The starting design is an 88-residue helical minibinder, and its target is a rhodanese-like domain-containing protein from Saprospirales.

Target sequence: MELIELVQKPGAVVVDVREPWEFFLGHVPHSINIPLGSVPAQLERFREMTGPILLICASGNRSGQAAHFLQSQGLSQAFNAGGWREFKSAVAKAA

Starting design: MSEEFFEFFDEEEMRVFIEAMIKVMKENGFDLPEDITFEDVLKLYEDEDREEAAKETVENFLEMSDERIREEFFRYLKELMEKKLKSQ

Here is the predicted structure of the unmutated complex.
């Protein structure tokens, strides 16, 4: 299933794992900023998300780490959605 | 300044705007890398040309900032631009 289809599902959340200064200066609209280093401490917050969790960052590296961790904790709905610029562009084209 | 802020940047103007932004962000509690550069900021929009990257960065900064931070930014920007004019 493509990432665009996942983001359109009920309860889907886009989570940006970049640092707050990066997020402040530009991000995907309506995305949530949870820096990679905070992901373990925020696990309960992720468990409350009912739909797909789409993790983004600068290039896909940090978001891949976050997705892998969340999956190891039983959250099979966590997906690496790659770089935020590419994701934003892909969503814009699908609209 | 005779040109609209977001339509035409020269290199020096872009640097001054980004420098002002970085300074204000550091003074208001943002944890930026100590050695952050103009080029590091533009990398947030690596798929844009340099002028568009600078424009989008400053626009997002201003949109996300509260009024006090915006006032600090423009005050500092005015000081930097006045120094630039005097040095000419």
């Amino acid at each position: 299933m493509e990432l665009i289809e996942l983001v359109q599902k009920p309860g889907a959340v886009v989570v940006d794992v970049r640092e707050p200064w990066e997020f402040f200066l530009g991000h995907v609209p309506h995305s949530i900023n949870i820096p990679l280093g905070s992901v373990p401490a925020q696990l309960e917050r992720f468990r409350e998300m009912t739909g797909p969790i789409l993790l983004i960052c600068a290039s896909g590296n940090r978001s891949g780490q976050a997705a892998h961790f969340l999956q190891s904790q039983g959250l099979s709905q966590a997906f690496n959605a790659g770089g935020w610029r590419e994701f934003k562009s892909a969503v814009a084209k699908a609209a | 300044m005779s040109e609209e802020f977001f339509e035409f940047f020269d290199e020096e103007e872009m640097r001054v705007f980004i420098e002002a932004m970085i300074k204000v962000m550091k003074e208001n509690g943002f944890d930026l890398p100590e050695d952050i550069t103009f080029e590091d900021v533009l990398k947030l929009y690596e798929d844009e040309d340099r002028e568009e990257a600078a424009k989008e960065t400053v626009e997002n900064f201003l949109e996300m900032s509260d009024e006090r931070i915006r006032e600090e930014f423009f005050r500092y920007l005015k000081e930097l631009m006045e120094k630039k004019l005097k040095s000419q």

All structures here are computed, and every effect on binding is a judgement drawn from the modelled interface, with nothing measured in the laboratory.

The binder sits over a helix of the target that displays Trp21, Phe24 and Leu25. Binder residues Leu32, Pro33 and Ile36 cover the tryptophan, while Phe30, Phe61 and Met64 meet the phenylalanine. Target Leu25 lies among the binder's Met21, Met25, Leu44, Thr57 and Phe61, and its backbone forms hydrogen bonds with binder Tyr45 and Asn60. To one side, binder Asp47, Glu48 and Glu56 make salt bridges with target Arg85.

Each variant is built on the reference, meaning the best design so far, and compared with it. Substitutions are always in the binder.

## Variant 1: Asp47→Glu and Asn60→Ser

What happens to predicted binding with Asp47→Glu and Asn60→Ser is that it drops sharply. In the reference, loop residue Asp47 pairs with target Arg85, and Asn60 in helix 3 hydrogen-bonds to the backbone of target Leu25 while resting against Gly26. The variant cannot be placed reliably on the target. Glutamate keeps the charge but reaches farther, and serine may be too short for the hydrogen bond, so either could be responsible. The starting design remains the reference.

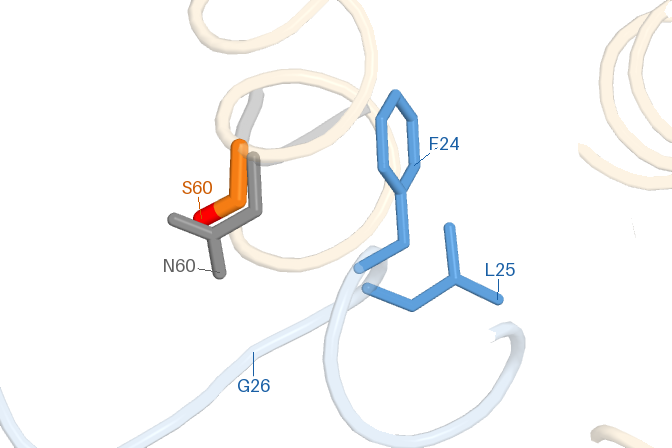
Asn60→Ser near target Phe24, Leu25 and Gly26, with the variant overlaid on the earlier pose, the old side chain in gray, the new in orange and target residues in blue. Dashes in these pictures mark polar contacts in a single prediction; the description keeps to bonds found in a majority of the models.

## Variant 2: Asp31→Ala

Due to Asp31→Ala, the modelled interaction is essentially undisturbed. This loop position only grazes target Trp21, as either aspartate or alanine, so the carboxylate appears to contribute little. The substitution is not kept.

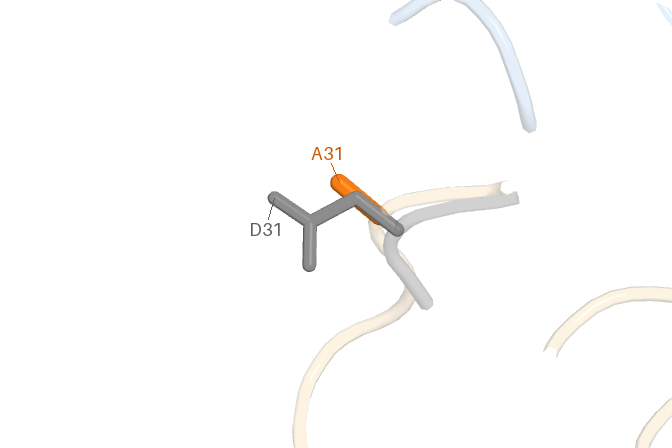
Asp31→Ala, with no target residue near enough to be drawn.

## Variant 3: Phe6→Val and Met64→Gln

Under Phe6→Val and Met64→Gln, predicted affinity for the target rises greatly. Position 6, in the N-terminal loop, has no lasting contact with the target before or after. Met64 in helix 3 lies against target Phe24 and His27, whereas glutamine keeps only the contact with Phe24.

A polar amide may suit this edge of the hydrophobic patch better than methionine does. The contacts do not really explain so large a gain, however, and neither substitution is tested alone. Both are carried forward in the new reference.

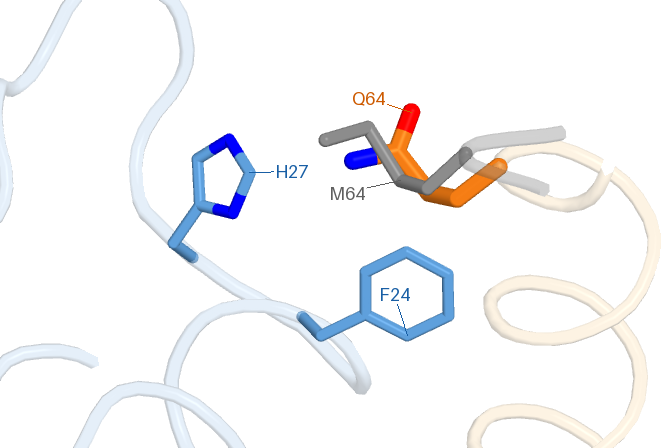
Met64→Gln beside target Phe24 and His27.

## Variant 4: Pro33→Leu and Ile36→Met

With Pro33→Leu and Ile36→Met, predicted binding falls steeply. Both original loop residues lie against target Trp21, and the variant has no dependable docked position. The replacements are still hydrophobic, which suggests that shape matters here. Proline restrains the backbone and isoleucine is branched and fairly rigid, so more flexible side chains may loosen the loop's fit around the indole ring. The pair is discarded, its separate effects unknown.

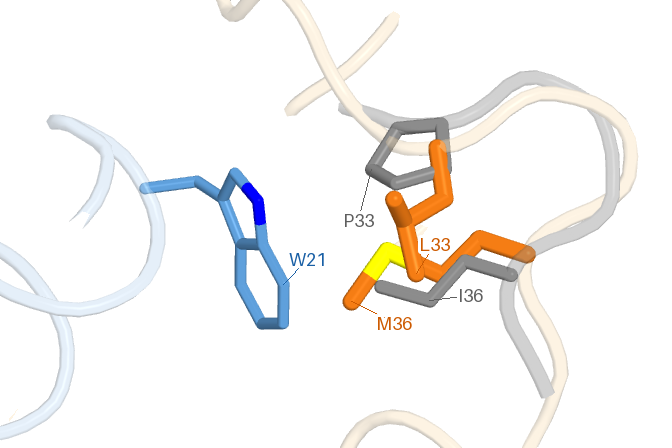
Pro33→Leu and Ile36→Met around target Trp21.

## Variant 5: Glu56→Arg and Gln64→His

Due to Glu56→Arg and Gln64→His, both in helix 3, the modelled interaction is undermined. Glu56 forms a salt bridge with target Arg85, while the arginine replacing it merely brushes target Leu25. His64 stays against target Phe24 and adds a hydrogen bond to its backbone, and binder Asn60 regains contact with target Gly26.

A positive charge near target Arg85 could be unfavorable, though histidine may also fit less well despite its hydrogen bond. The reference is unchanged.

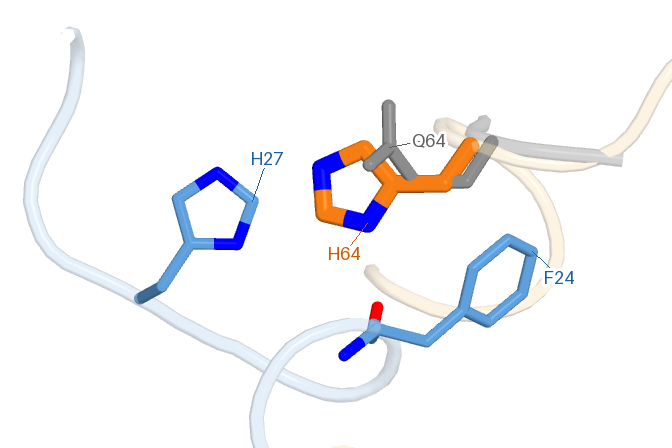
Gln64→His beside target Phe24 and His27.

## Variant 6: Glu56→Phe

Under Glu56→Phe, predicted affinity holds about steady. The salt bridge with target Arg85 gives way to glancing contacts with that residue and target Leu25, and binder Asn60 loses its hydrogen bond to the Leu25 backbone. Neither polar interaction therefore seems essential. By inference, losing this salt bridge is not enough to explain variant 5. Glu56 stays in the reference.

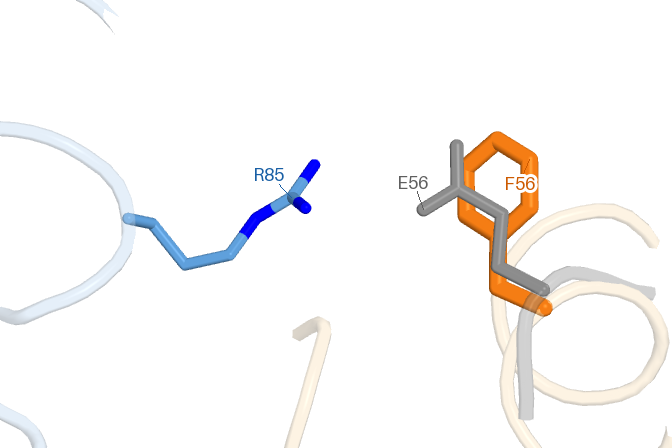
Glu56→Phe near target Arg85.

## Variant 7: Phe17→Leu

What happens to computed binding with Phe17→Leu is that it goes down. Neither side chain at this helix 1 position keeps in touch with the target, so the contacts offer no explanation. The larger ring may help support the binder's own fold. Phe17 is retained.

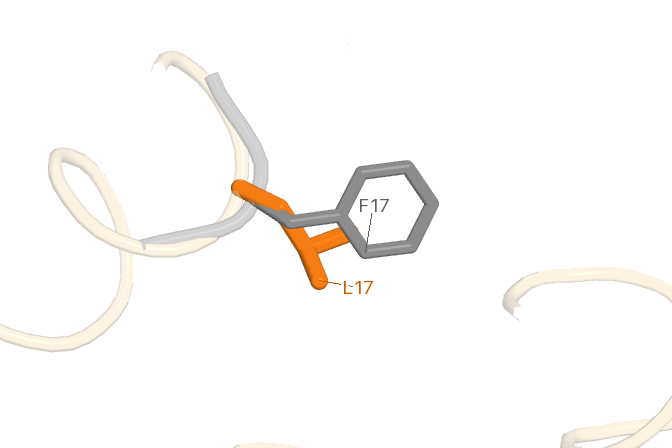
Phe17→Leu, with no target residue within drawing range.

## Variant 8: Ser65→Tyr

Due to Ser65→Tyr, the modelled interaction is severely weakened. Ser65, in the loop after helix 3, makes only marginal contact with target Phe24, yet with tyrosine the binder finds no convincing placement. A bulky ring may crowd the interface or distort the loop, so even a residue that contributes little contact may need to be small. The reference keeps serine.

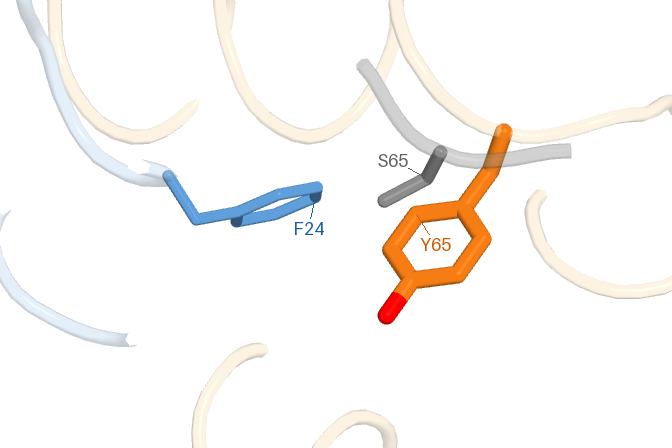
Ser65→Tyr next to target Phe24.

## Variant 9: Glu48→Leu

Under Glu48→Leu, predicted affinity goes up. The loop glutamate forms a salt bridge with target Arg85, and leucine only skims the same residue. Exposed salt bridges often yield little, because both charges must give up some of their water. With binder Asp47 already pairing with this arginine, removing the neighboring negative charge may also ease repulsion within the loop. Leu48 joins Val6 and Gln64 in the new reference.

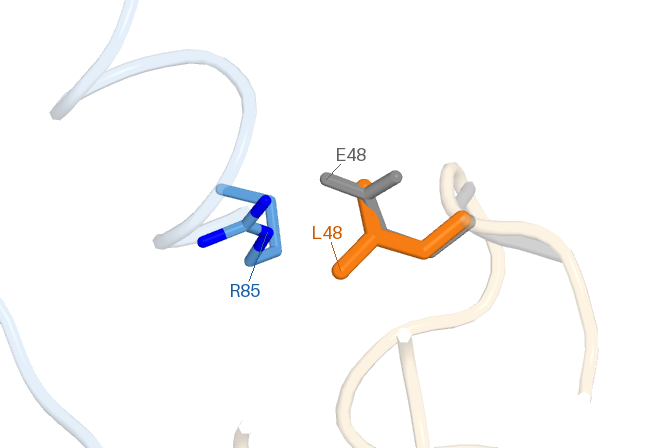
Glu48→Leu beside target Arg85.

## Variant 10: Lys23→Arg

With Lys23→Arg, predicted binding stays much where it is. The substitution preserves the positive charge at a helix 1 position where neither residue engages the target consistently. It is not adopted.

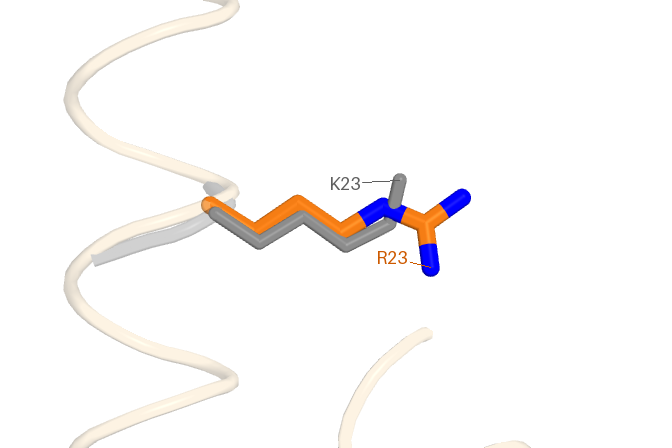
Lys23→Arg, with no target residue close enough to appear.

## Variant 11: Met25→Gln

Due to Met25→Gln, the modelled interaction is badly undermined. In the reference, this helix 1 methionine nestles against target Trp21 and Leu25, and with glutamine no trustworthy complex emerges. The two side chains are similar in size, so the likely problem is an amide buried among nonpolar groups without hydrogen-bond partners. The same exchange is accommodated at position 64, which shows how much the surroundings matter. Met25 stays.

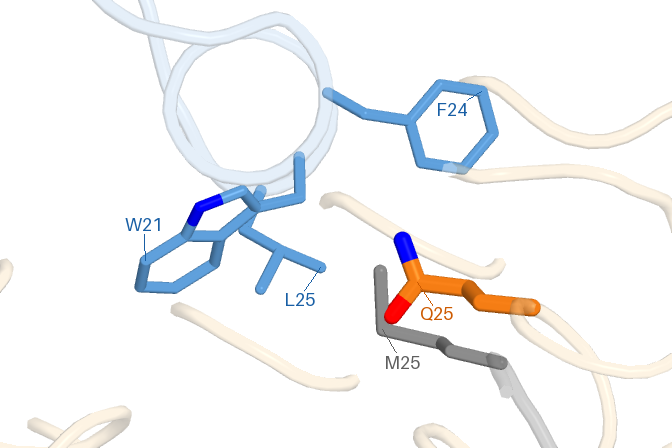
Met25→Gln among target Trp21, Phe24 and Leu25.

## Variant 12: Asp49→Ser

Under Asp49→Ser, predicted affinity is about the same. Although this position shares a loop with binder residues that reach target Arg85, neither aspartate nor serine makes a persistent contact with the target. Its charge seems dispensable, and the reference stands.

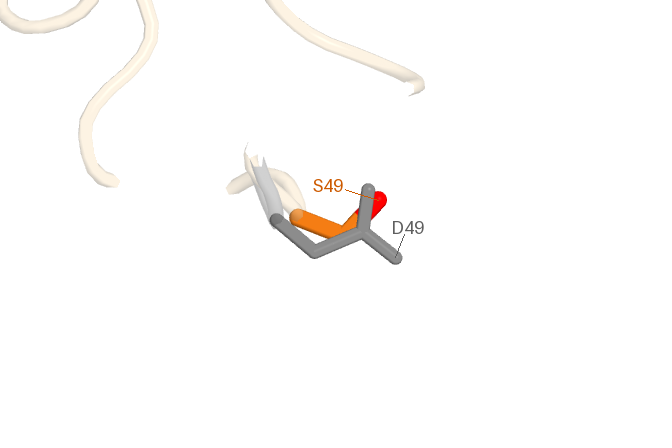
Asp49→Ser, with no target residue near enough to show.

## Variant 13: Phe30→Val and Ile69→Met

What happens to predicted binding with Phe30→Val and Ile69→Met is that it weakens. Loop residue Phe30 rests against target Phe24, but the smaller valine contacts target Trp21 instead. Position 69 in helix 4, previously without a regular target contact, now just reaches Phe24, and binder Met25 also settles against that ring. These new contacts may be a poor replacement for an aromatic partner, although Ile69→Met could have a cost of its own. Neither substitution is kept.

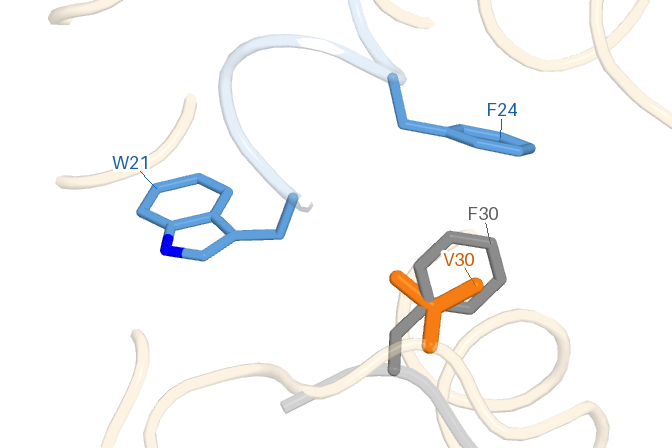
Phe30→Val with target Trp21 and Phe24.

## Variant 14: Phe5→Asp

Due to Phe5→Asp, the modelled interaction changes little. Exchanging an aromatic ring for a charge is chemically drastic, but this N-terminal loop position has no stable contact with the target in either form. The reference keeps Phe5.

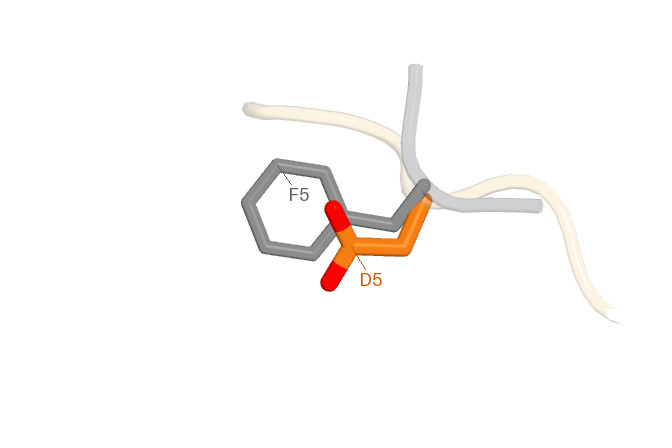
Phe5→Asp, with no target residue in range to be drawn.

## Variant 15: Phe30→Val and Leu32→Val

Under Phe30→Val and Leu32→Val, predicted affinity drops a long way. Val30 again trades target Phe24 for Trp21, while shortening Leu32 reduces its close contact with that tryptophan to a light touch. Across the interface, binder Asp47 no longer lies snugly against target Arg85. Together the smaller side chains probably leave the target's aromatic rings poorly covered, and the variant is set aside.

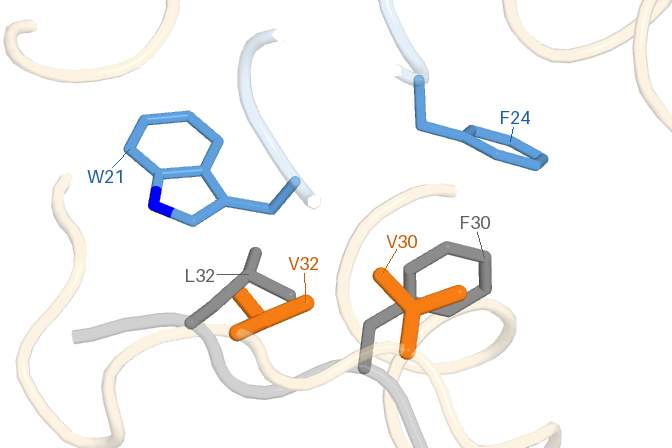
Phe30→Val and Leu32→Val facing target Trp21 and Phe24.

## Variant 16: Leu44→Val and Leu48→Asp

With Leu44→Val and Leu48→Asp, computed binding declines sharply. Leu44 in helix 2 spans target Trp21, Glu22 and Leu25, whereas Leu48 has only slight contact with target Arg85. The variant yields no reliable binding arrangement. Valine may be too short to fill the central position, and aspartate restores the negative charge whose removal is favored in variant 9. Either or both could matter, and the two leucines are retained.

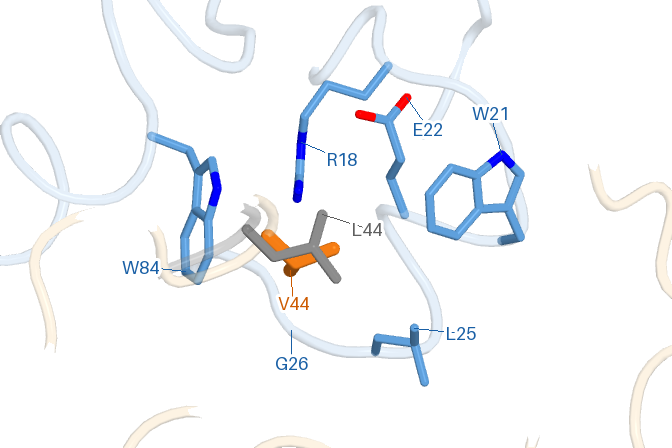
Leu44→Val amid target Arg18, Trp21, Glu22, Leu25, Gly26 and Trp84.

## Variant 17: Leu44→Lys and Ser65→Tyr

Due to Leu44→Lys and Ser65→Tyr, the modelled interaction is greatly weakened. Leu44's contacts with target Trp21, Glu22 and Leu25 and Ser65's faint one with target Phe24 give way to a complex too uncertain to interpret. Lysine would put a charge in largely nonpolar surroundings, even with target Glu22 nearby. But Tyr65 alone produces a similar result in variant 8, so the lysine's own effect cannot be judged. The reference is unchanged.

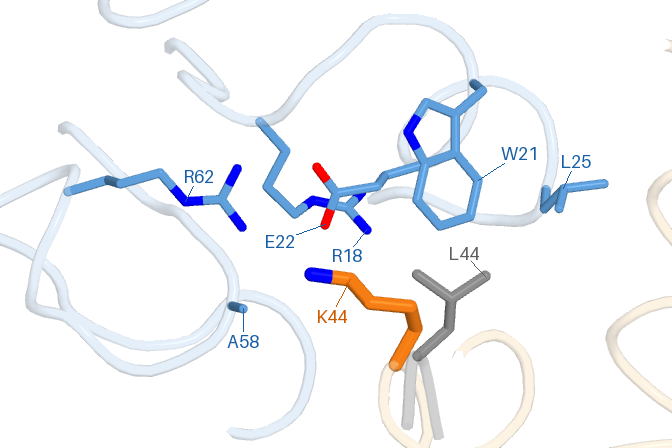
Leu44→Lys, with the variant overlaid on the earlier pose, near target Arg18, Trp21, Glu22 and Leu25.

## Variant 18: Phe30→Val and Leu80→Gly

Under Phe30→Val and Leu80→Gly, predicted affinity falls markedly. Position 30 once more switches from target Phe24 to Trp21, and binder Gln64 gains a hydrogen bond to the Phe24 backbone. Position 80 in helix 4 has no sustained target contact either way, but glycine tends to destabilize helices and may weaken the fold. Every variant carrying Val30 fares worse than its reference, which casts suspicion on it, though it never appears alone. Both substitutions are dropped.

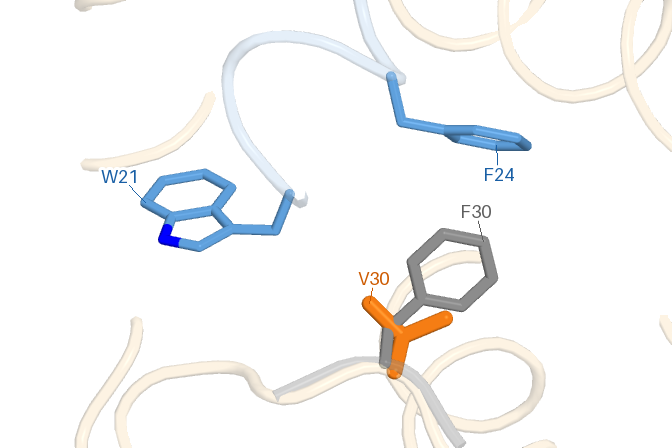
Phe30→Val near target Trp21 and Phe24.

## The resulting design

The best design overall is variant 9, which carries Phe6→Val, Met64→Gln and Glu48→Leu. Its interface is modelled with confidence, and it is predicted to bind far better than the starting design.

Final design: MSEEFVEFFDEEEMRVFIEAMIKVMKENGFDLPEDITFEDVLKLYEDLDREEAAKETVENFLEQSDERIREEFFRYLKELMEKKLKSQ

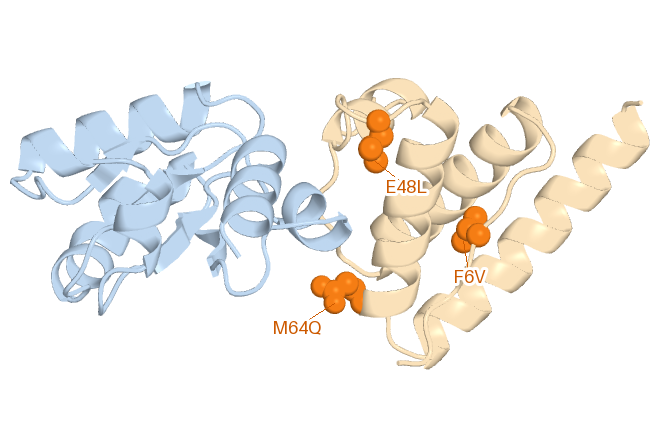
The whole final complex, with the target in pale blue, the binder in pale orange and the side chains that differ from the start as orange spheres.

## What this target wants from a binder

The predictions favor a closely fitted nonpolar surface around target Trp21, Phe24 and Leu25. The binder's Leu32, Pro33 and Ile36 cover the tryptophan, Met25 and Leu44 span it and the leucine, and Met21, Thr57, Asn60 and Phe61 complete the leucine's surroundings. Binder Phe30 and Phe61 give the target's phenylalanine aromatic partners. The clearest requirement is a nonpolar side chain at position 25. Keeping the size and shape of residues 30, 32, 33, 36 and 44 also looks favorable, though that evidence comes from paired substitutions.

At the edges, the preferred design has glutamine at position 64, introduced together with Val6, and a small serine at 65. Binder Tyr45, which is never varied, hydrogen-bonds to the backbone of target Leu25 and lies against target Trp84 and Arg85. Asp47 supplies the charge partner for that arginine, and further acids appear unnecessary: leucine is favored over glutamate at 48, and phenylalanine is tolerated at 56.

The predictions argue against burying polar groups in the central patch, shrinking the side chains that cover it, or adding bulk at position 65. They also favor keeping Phe17 despite its lack of steady target contact, and suggest caution with a positive charge at 56 or glycine in helix 4.